# Designing a minibinder for DinB

The target is damage-inducible protein DinB from Metabacillus.

Target sequence: MNTKLISHFMSHRAVTLELLSIMRNDDPDFKPSESSMSTAKLAVHMATSMYKFTAVAKAGSPEPLMEKEDVSEPDPLKAVKLYTEKTVQLLESLTDDDLSREIDLTNVFGFKTTGASLVKMGIEHEVNHKGNLFVYARLLGHTELPLYVKKG

Starting binder: HSEEEEEEEEERRALEKRRGFYRVALRRLQEGGPGALALVLELIKLRLPPDSDPELARIIALAETDPAEARRQLAVYLRREGAYYEALLARQ

A model of the two together, with the target as the first chain:
Amino acid sequence: MNTKLISHFMSHRAVTLELLSIMRNDDPDFKPSESSMSTAKLAVHMATSMYKFTAVAKAGSPEPLMEKEDVSEPDPLKAVKLYTEKTVQLLESLTDDDLSREIDLTNVFGFKTTGASLVKMGIEHEVNHKGNLFVYARLLGHTELPLYVKKG
Amino acid sequence: HSEEEEEEEEERRALEKRRGFYRVALRRLQEGGPGALALVLELIKLRLPPDSDPELARIIALAETDPAEARRQLAVYLRREGAYYEALLARQ
Repeated sequence: MNTKLISHFMSHRAVTLELLSIMRNDDPDFKPSESSMSTAKLAVHMATSMYKFTAVAKAGSPEPLMEKEDVSEPDPLKAVKLYTEKTVQLLESLTDDDLSREIDLTNVFGFKTTGASLVKMGIEHEVNHKGNLFVYARLLGHTELPLYVKKG
Repeated sequence: HSEEEEEEEEERRALEKRRGFYRVALRRLQEGGPGALALVLELIKLRLPPDSDPELARIIALAETDPAEARRQLAVYLRREGAYYEALLARQ
């Protein structure tokens, strides 16, 4: 049972979901600048990235990082909700061995690390992009925004 | 072992991991077939914060319209960044 790990992830993902809900009627192709990801692409990237980090921890191998995710859900908020469910189920399934074992990511990231460190990297990645997502919301004119973390 | 020594070792490990990623990404880009650019860009998005690096963000965006030029620019970027971290670690 990985209650603290799931709570930490959800303390950030809940904010991501709220921000996307706030922006649900905005143009999903909005970009802050020409080089930015669109809102829709950023949302899907956040969801699939956290899932992939967790999937590597579960698999004990880098192959999930190299697989293309075929996201069939066209609505970004619904896609993120789906991947949140999938990611929580994976997090619930991680054993102490899954979390403590070393995984060789030399040929994809240039280092080796543990399953636990990968999940932490996934959460850090979420936090970084969630910070960007606040800027998207502000540029789109939203002023009633959540705190950056949901304690729970 | 002091807290200061542990922090210094962690910082060195972080630099080594950054160097390692740039090396691997460049190798995959140079050795890869038709899907190499797309794979390397996905790995970059997972590992690096491209939104905070305007040059990297521009290269990623360029790949949507001119993948051959994006590939060339990405190779230069990865080589330069790898060399920077290599030099930084050599001063240790």

All structures and binding outcomes here are computed predictions, not measurements.

## Helix 1 and the binder's loop

Q: What do p.Arg28Gln in binder helix 1 and p.Asp51Leu in its loop do?

A: Computed binding drops sharply, and no reliable pose emerges. In the starting design, Arg28 touches target Met66 and hydrogen-bonds to target Asn107's backbone, while Asp51 hydrogen-bonds to target Asn132. Leucine's side chain cannot hydrogen-bond, but either mutation could be responsible.

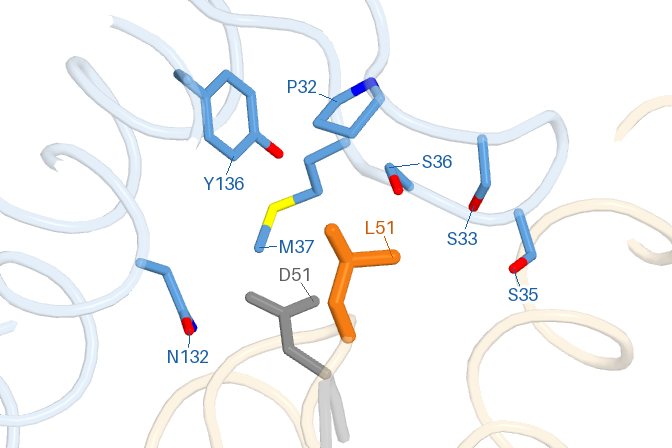
p.Asp51Leu overlaid on the earlier pose near target Met37, Asn132 and Tyr136, with the old side chain gray, the new orange and target residues blue. These views use one predicted model apiece and draw its polar contacts as dashes; the description keeps to bonds found in a majority of the models.

Q: How do p.Lys17Gln and p.Phe21Asp, both in helix 1, fare?

A: They underperform badly in silico, leaving the pose uncertain. Lys17 lies against target Phe111, and Phe21 against target Phe109, with a backbone hydrogen bond. Aspartate's charge probably suits this aromatic surface poorly.

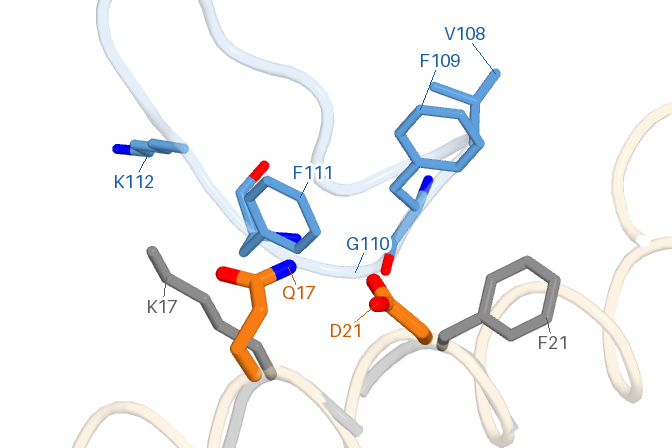
p.Phe21Asp and p.Lys17Gln overlaid on the earlier pose near target Phe109 and Phe111.

## Helices 2 and 3 and their neighbors

Q: What follows from p.Arg58Phe and p.Glu64Ile in helix 3?

A: The variant is predicted to bind far worse and cannot be placed reliably. Arg58 only grazes target Ser35, but Glu64 forms a salt bridge with target Lys41, which isoleucine cannot replace.

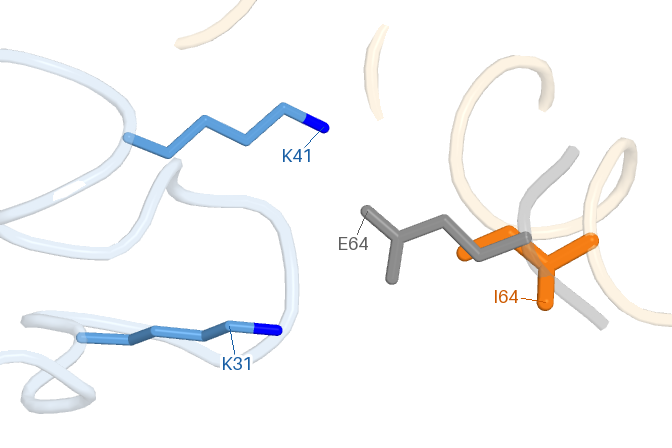
p.Glu64Ile with target Lys31 and Lys41.

Q: What about p.Lys17Met with p.Lys45Glu in helix 2?

A: Computed binding goes down. Met17 still meets target Phe111. Glu45 keeps its backbone hydrogen bond to target His125 but loses both bonding and packing with target His45. A new salt bridge from binder Glu42 to target Lys52 apparently fails to compensate.

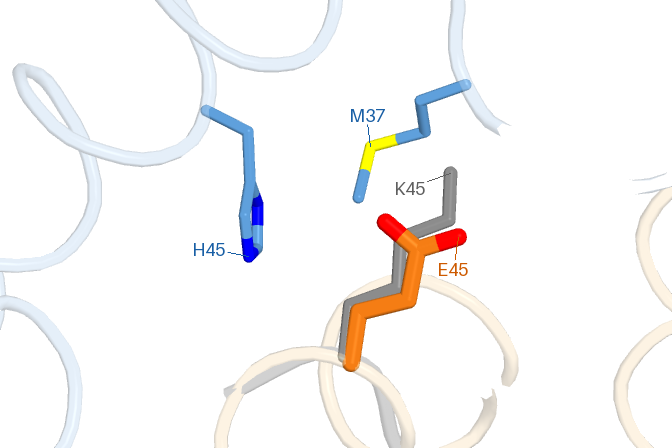
p.Lys45Glu with target Met37 and His45.

Q: How does the binder respond to p.Leu43Asp in helix 2 and p.Ala61Lys in helix 3?

A: It is expected to be a much weaker binder, with no dependable pose. Leu43 rests on target Val108, and Ala61 on target Ser35. Burying aspartate against valine is a plausible cost.

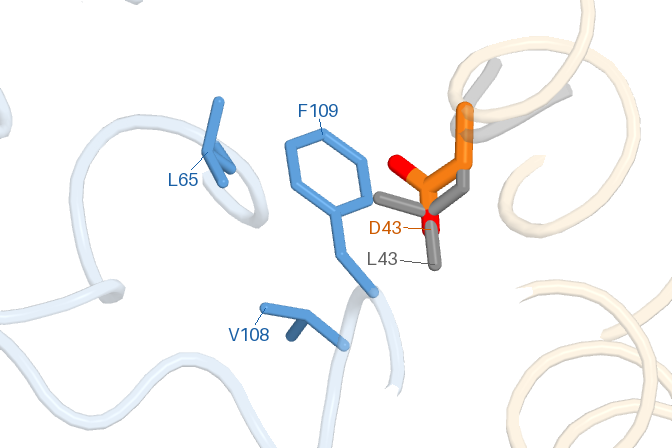
p.Leu43Asp overlaid on the earlier pose near target Leu65, Val108 and Phe109.

Q: What happens with p.Leu46Phe in helix 2 and p.Asp51Asn?

A: The pair is computed to be highly unfavorable, and its placement is unresolved. Leu46 nestles among target Ser49, Phe53 and Phe109, where a ring may be too bulky. Asn51 also gives up the charge beside target Asn132.

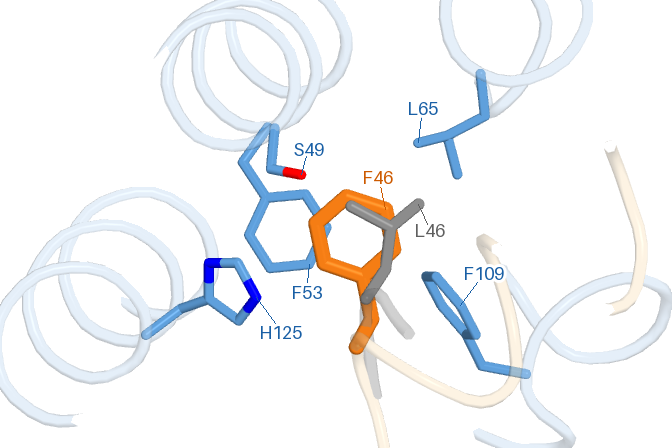
p.Leu46Phe with target Ser49, Phe53 and Phe109.

Q: And p.Leu43Phe with p.Asp51Glu?

A: This trial underperforms in silico. Phe43 extends its packing from target Val108 to Leu65 and Met66. Glu51 still touches target Asn132 but loses the hydrogen bond, suggesting that side-chain length matters there.

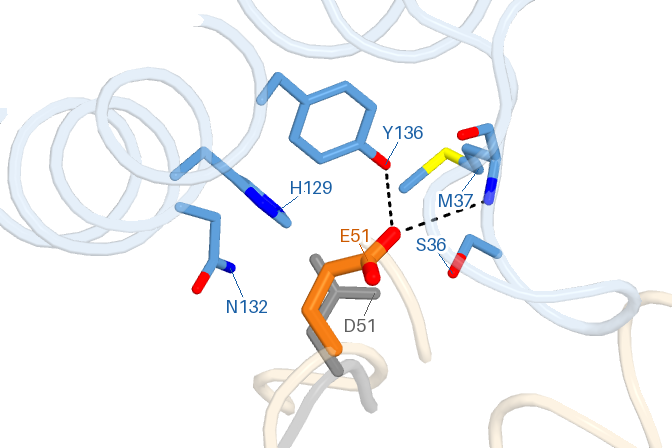
p.Asp51Glu with target His129, Asn132 and Tyr136.

Q: What if p.Asp51Leu is paired with p.Arg28Leu?

A: Predicted binding falls steeply, without a trustworthy pose. Neither leucine can supply the original side-chain hydrogen bonds to target Asn132 and Asn107.

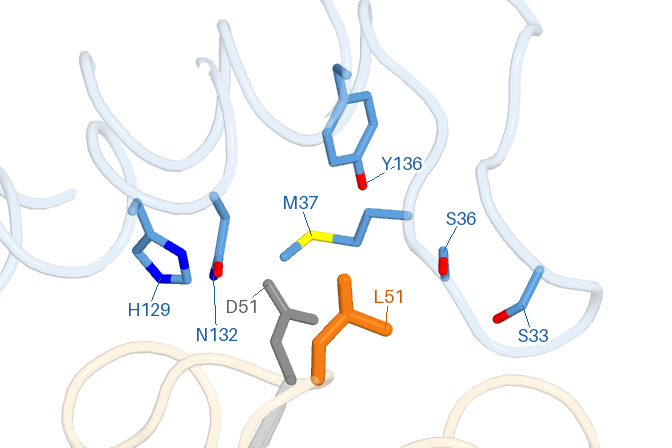
p.Asp51Leu overlaid on the earlier pose near target Met37, His129 and Asn132.

Q: Where do p.Leu39Lys and p.Lys45Gln in helix 2 take the design?

A: Computed binding goes far down and the pose is in doubt, so the starting design remains the current lead. Leu39 sits against target Met66, a greasy partner that probably disfavors charge. Gln45 may also pack less well than lysine on target His45.

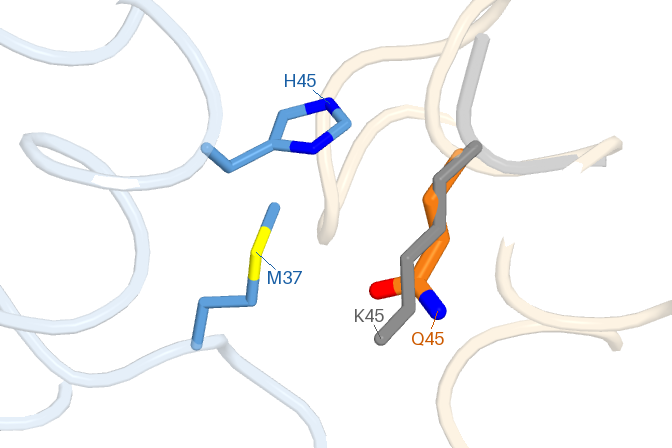
p.Lys45Gln overlaid on the earlier pose near target Met37 and His45.

## The target's Asn107–Phe111 loop and histidines

Q: What comes of p.Arg47Met in helix 2 and p.Ser52Asn in the binder's loop?

A: The variant outperforms in silico and becomes the current lead. Met47 keeps arginine's contacts with target Phe109 and Phe111 and also reaches target Met121. An uncharged, flexible chain plausibly suits this hydrophobic patch. Asn52 brushes target Asn128, where serine had no steady partner. Binder Val24 shifts from target Val108 to Phe109 and Gly110, and binder Leu43 gains target Phe109.

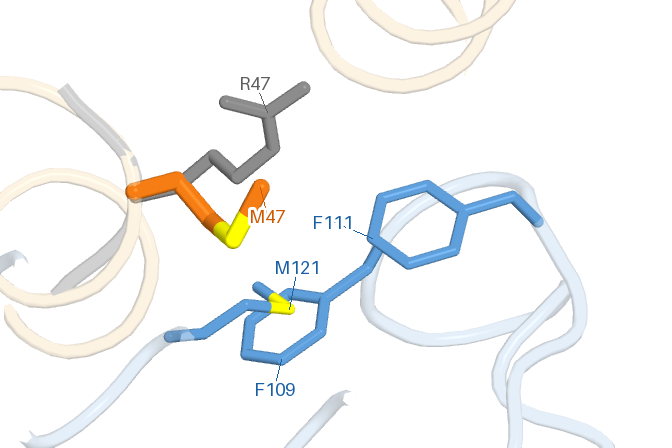
p.Arg47Met with target Phe109, Phe111 and Met121.

Q: How do p.Leu39Val and p.Lys45Ser compare with the current lead?

A: They are predicted to bind worse. Val39 scarcely reaches target Met66. Ser45 hydrogen-bonds through its backbone to target His45 and His125 but no longer packs against His45. Both side chains may simply be too short.

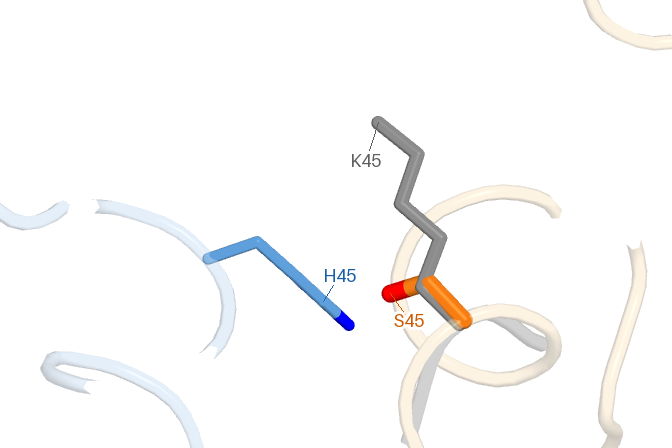
p.Lys45Ser with target His45.

Q: What do p.Arg27Ala and p.Arg28Val in helix 1 bring?

A: A weaker binder is expected. Ala27 loses a faint contact with target Asn107, and Val28 only skims that residue, losing arginine's hydrogen bond to its backbone. Binder Val24 also slips from target Phe109 back to Val108.

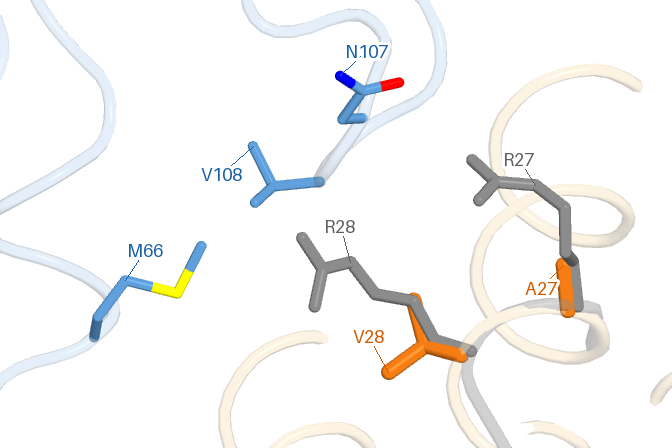
p.Arg28Val and p.Arg27Ala with target Met66, Asn107 and Val108.

Q: What is the effect of p.Lys17Arg with p.Lys45Leu?

A: Computed binding goes up, and both mutations join the current lead. Arg17 stays on target Phe111. Leu45 retains the packing on target His45 that glutamate and serine lost, and its backbone bonds to that histidine as well as target His125. This suggests that nonpolar bulk serves here without a charge. Binder Asp51 also gains a hydrogen bond to target His129.

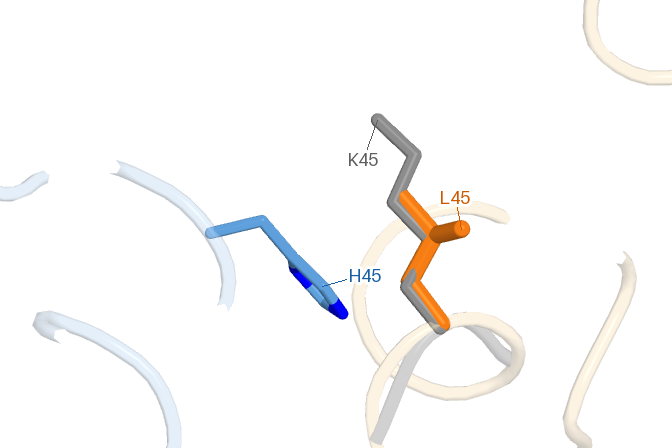
p.Lys45Leu with target His45.

## Packing along helices 2 and 3

Q: How do p.Leu39Phe and p.Ala61His perform?

A: The pair is computed to be favorable and is carried forward. Phe39 spans target Met66 and Val108, whereas leucine reached only Met66. His61 adds target Glu34 to alanine's contact with target Ser35. Both larger side chains seem to fill available space, though their contributions cannot be separated.

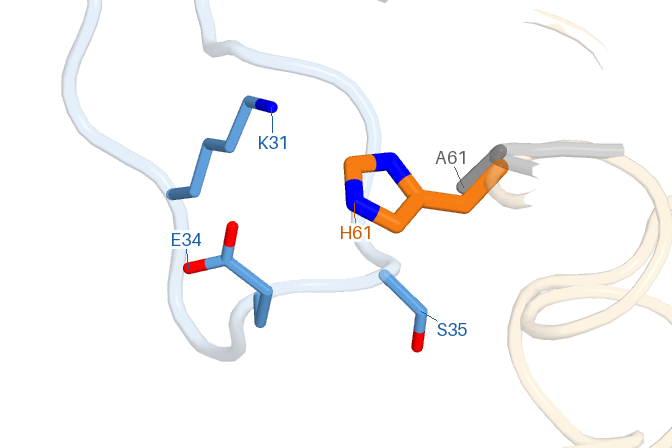
p.Ala61His with target Lys31, Glu34 and Ser35.

Q: What results from p.Leu46Phe with p.Met47Leu?

A: The variant is predicted to bind much worse and is dropped. Phe46 adds target Lys52 and Leu65 to leucine's contacts, while Leu47 keeps target Phe109 but trades Phe111 for Phe53. Crowding or the lost Phe111 contact could be responsible, but the contacts alone do not explain so large a fall.

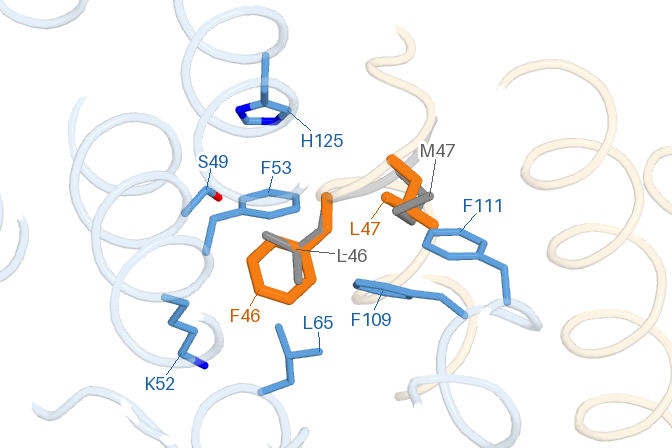
p.Leu46Phe and p.Met47Leu with target Lys52, Phe53, Leu65, Phe109 and Phe111.

## What DinB wants from a binder

The best design carries p.Lys17Arg, p.Leu39Phe, p.Lys45Leu, p.Arg47Met, p.Ser52Asn and p.Ala61His. It is predicted to bind far better than the starting design, with a confidently modelled interface.

Final binder: HSEEEEEEEEERRALERRRGFYRVALRRLQEGGPGALAFVLELILLMLPPDNDPELARIIHLAETDPAEARRQLAVYLRREGAYYEALLARQ

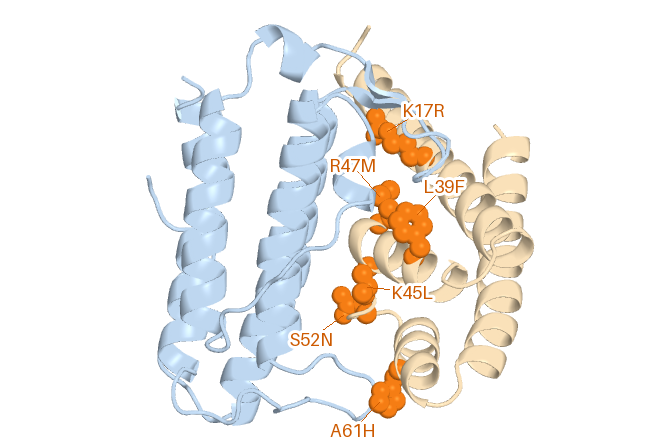
The final complex, with the target pale blue, the binder pale orange and side chains that differ from the start as orange spheres.

Because mutations came in pairs, individual preferences are inferences. The predictions favor hydrophobic coverage of the target's Asn107–Phe111 loop by binder Phe21, Val24, Leu43 and Met47, with Arg17 lying along target Phe111 and Met121. They also favor an aromatic at binder position 39 against target Met66 and Val108, leucine at 45 against target His45, and leucine at 46 among target Ser49, Phe53 and Phe109.

The favored polar anchors are binder Arg28, bonded to target Asn107's backbone, and binder Asp51, bonded to target His129 and Asn132. Binder His61 fits beside target Glu34 and Ser35.

In the binder, the predictions argue against charge at 21, 39 or 43, short side chains at 39 or 45, phenylalanine at 46, and replacing Arg28 or Asp51, even with a close chemical relative of the aspartate.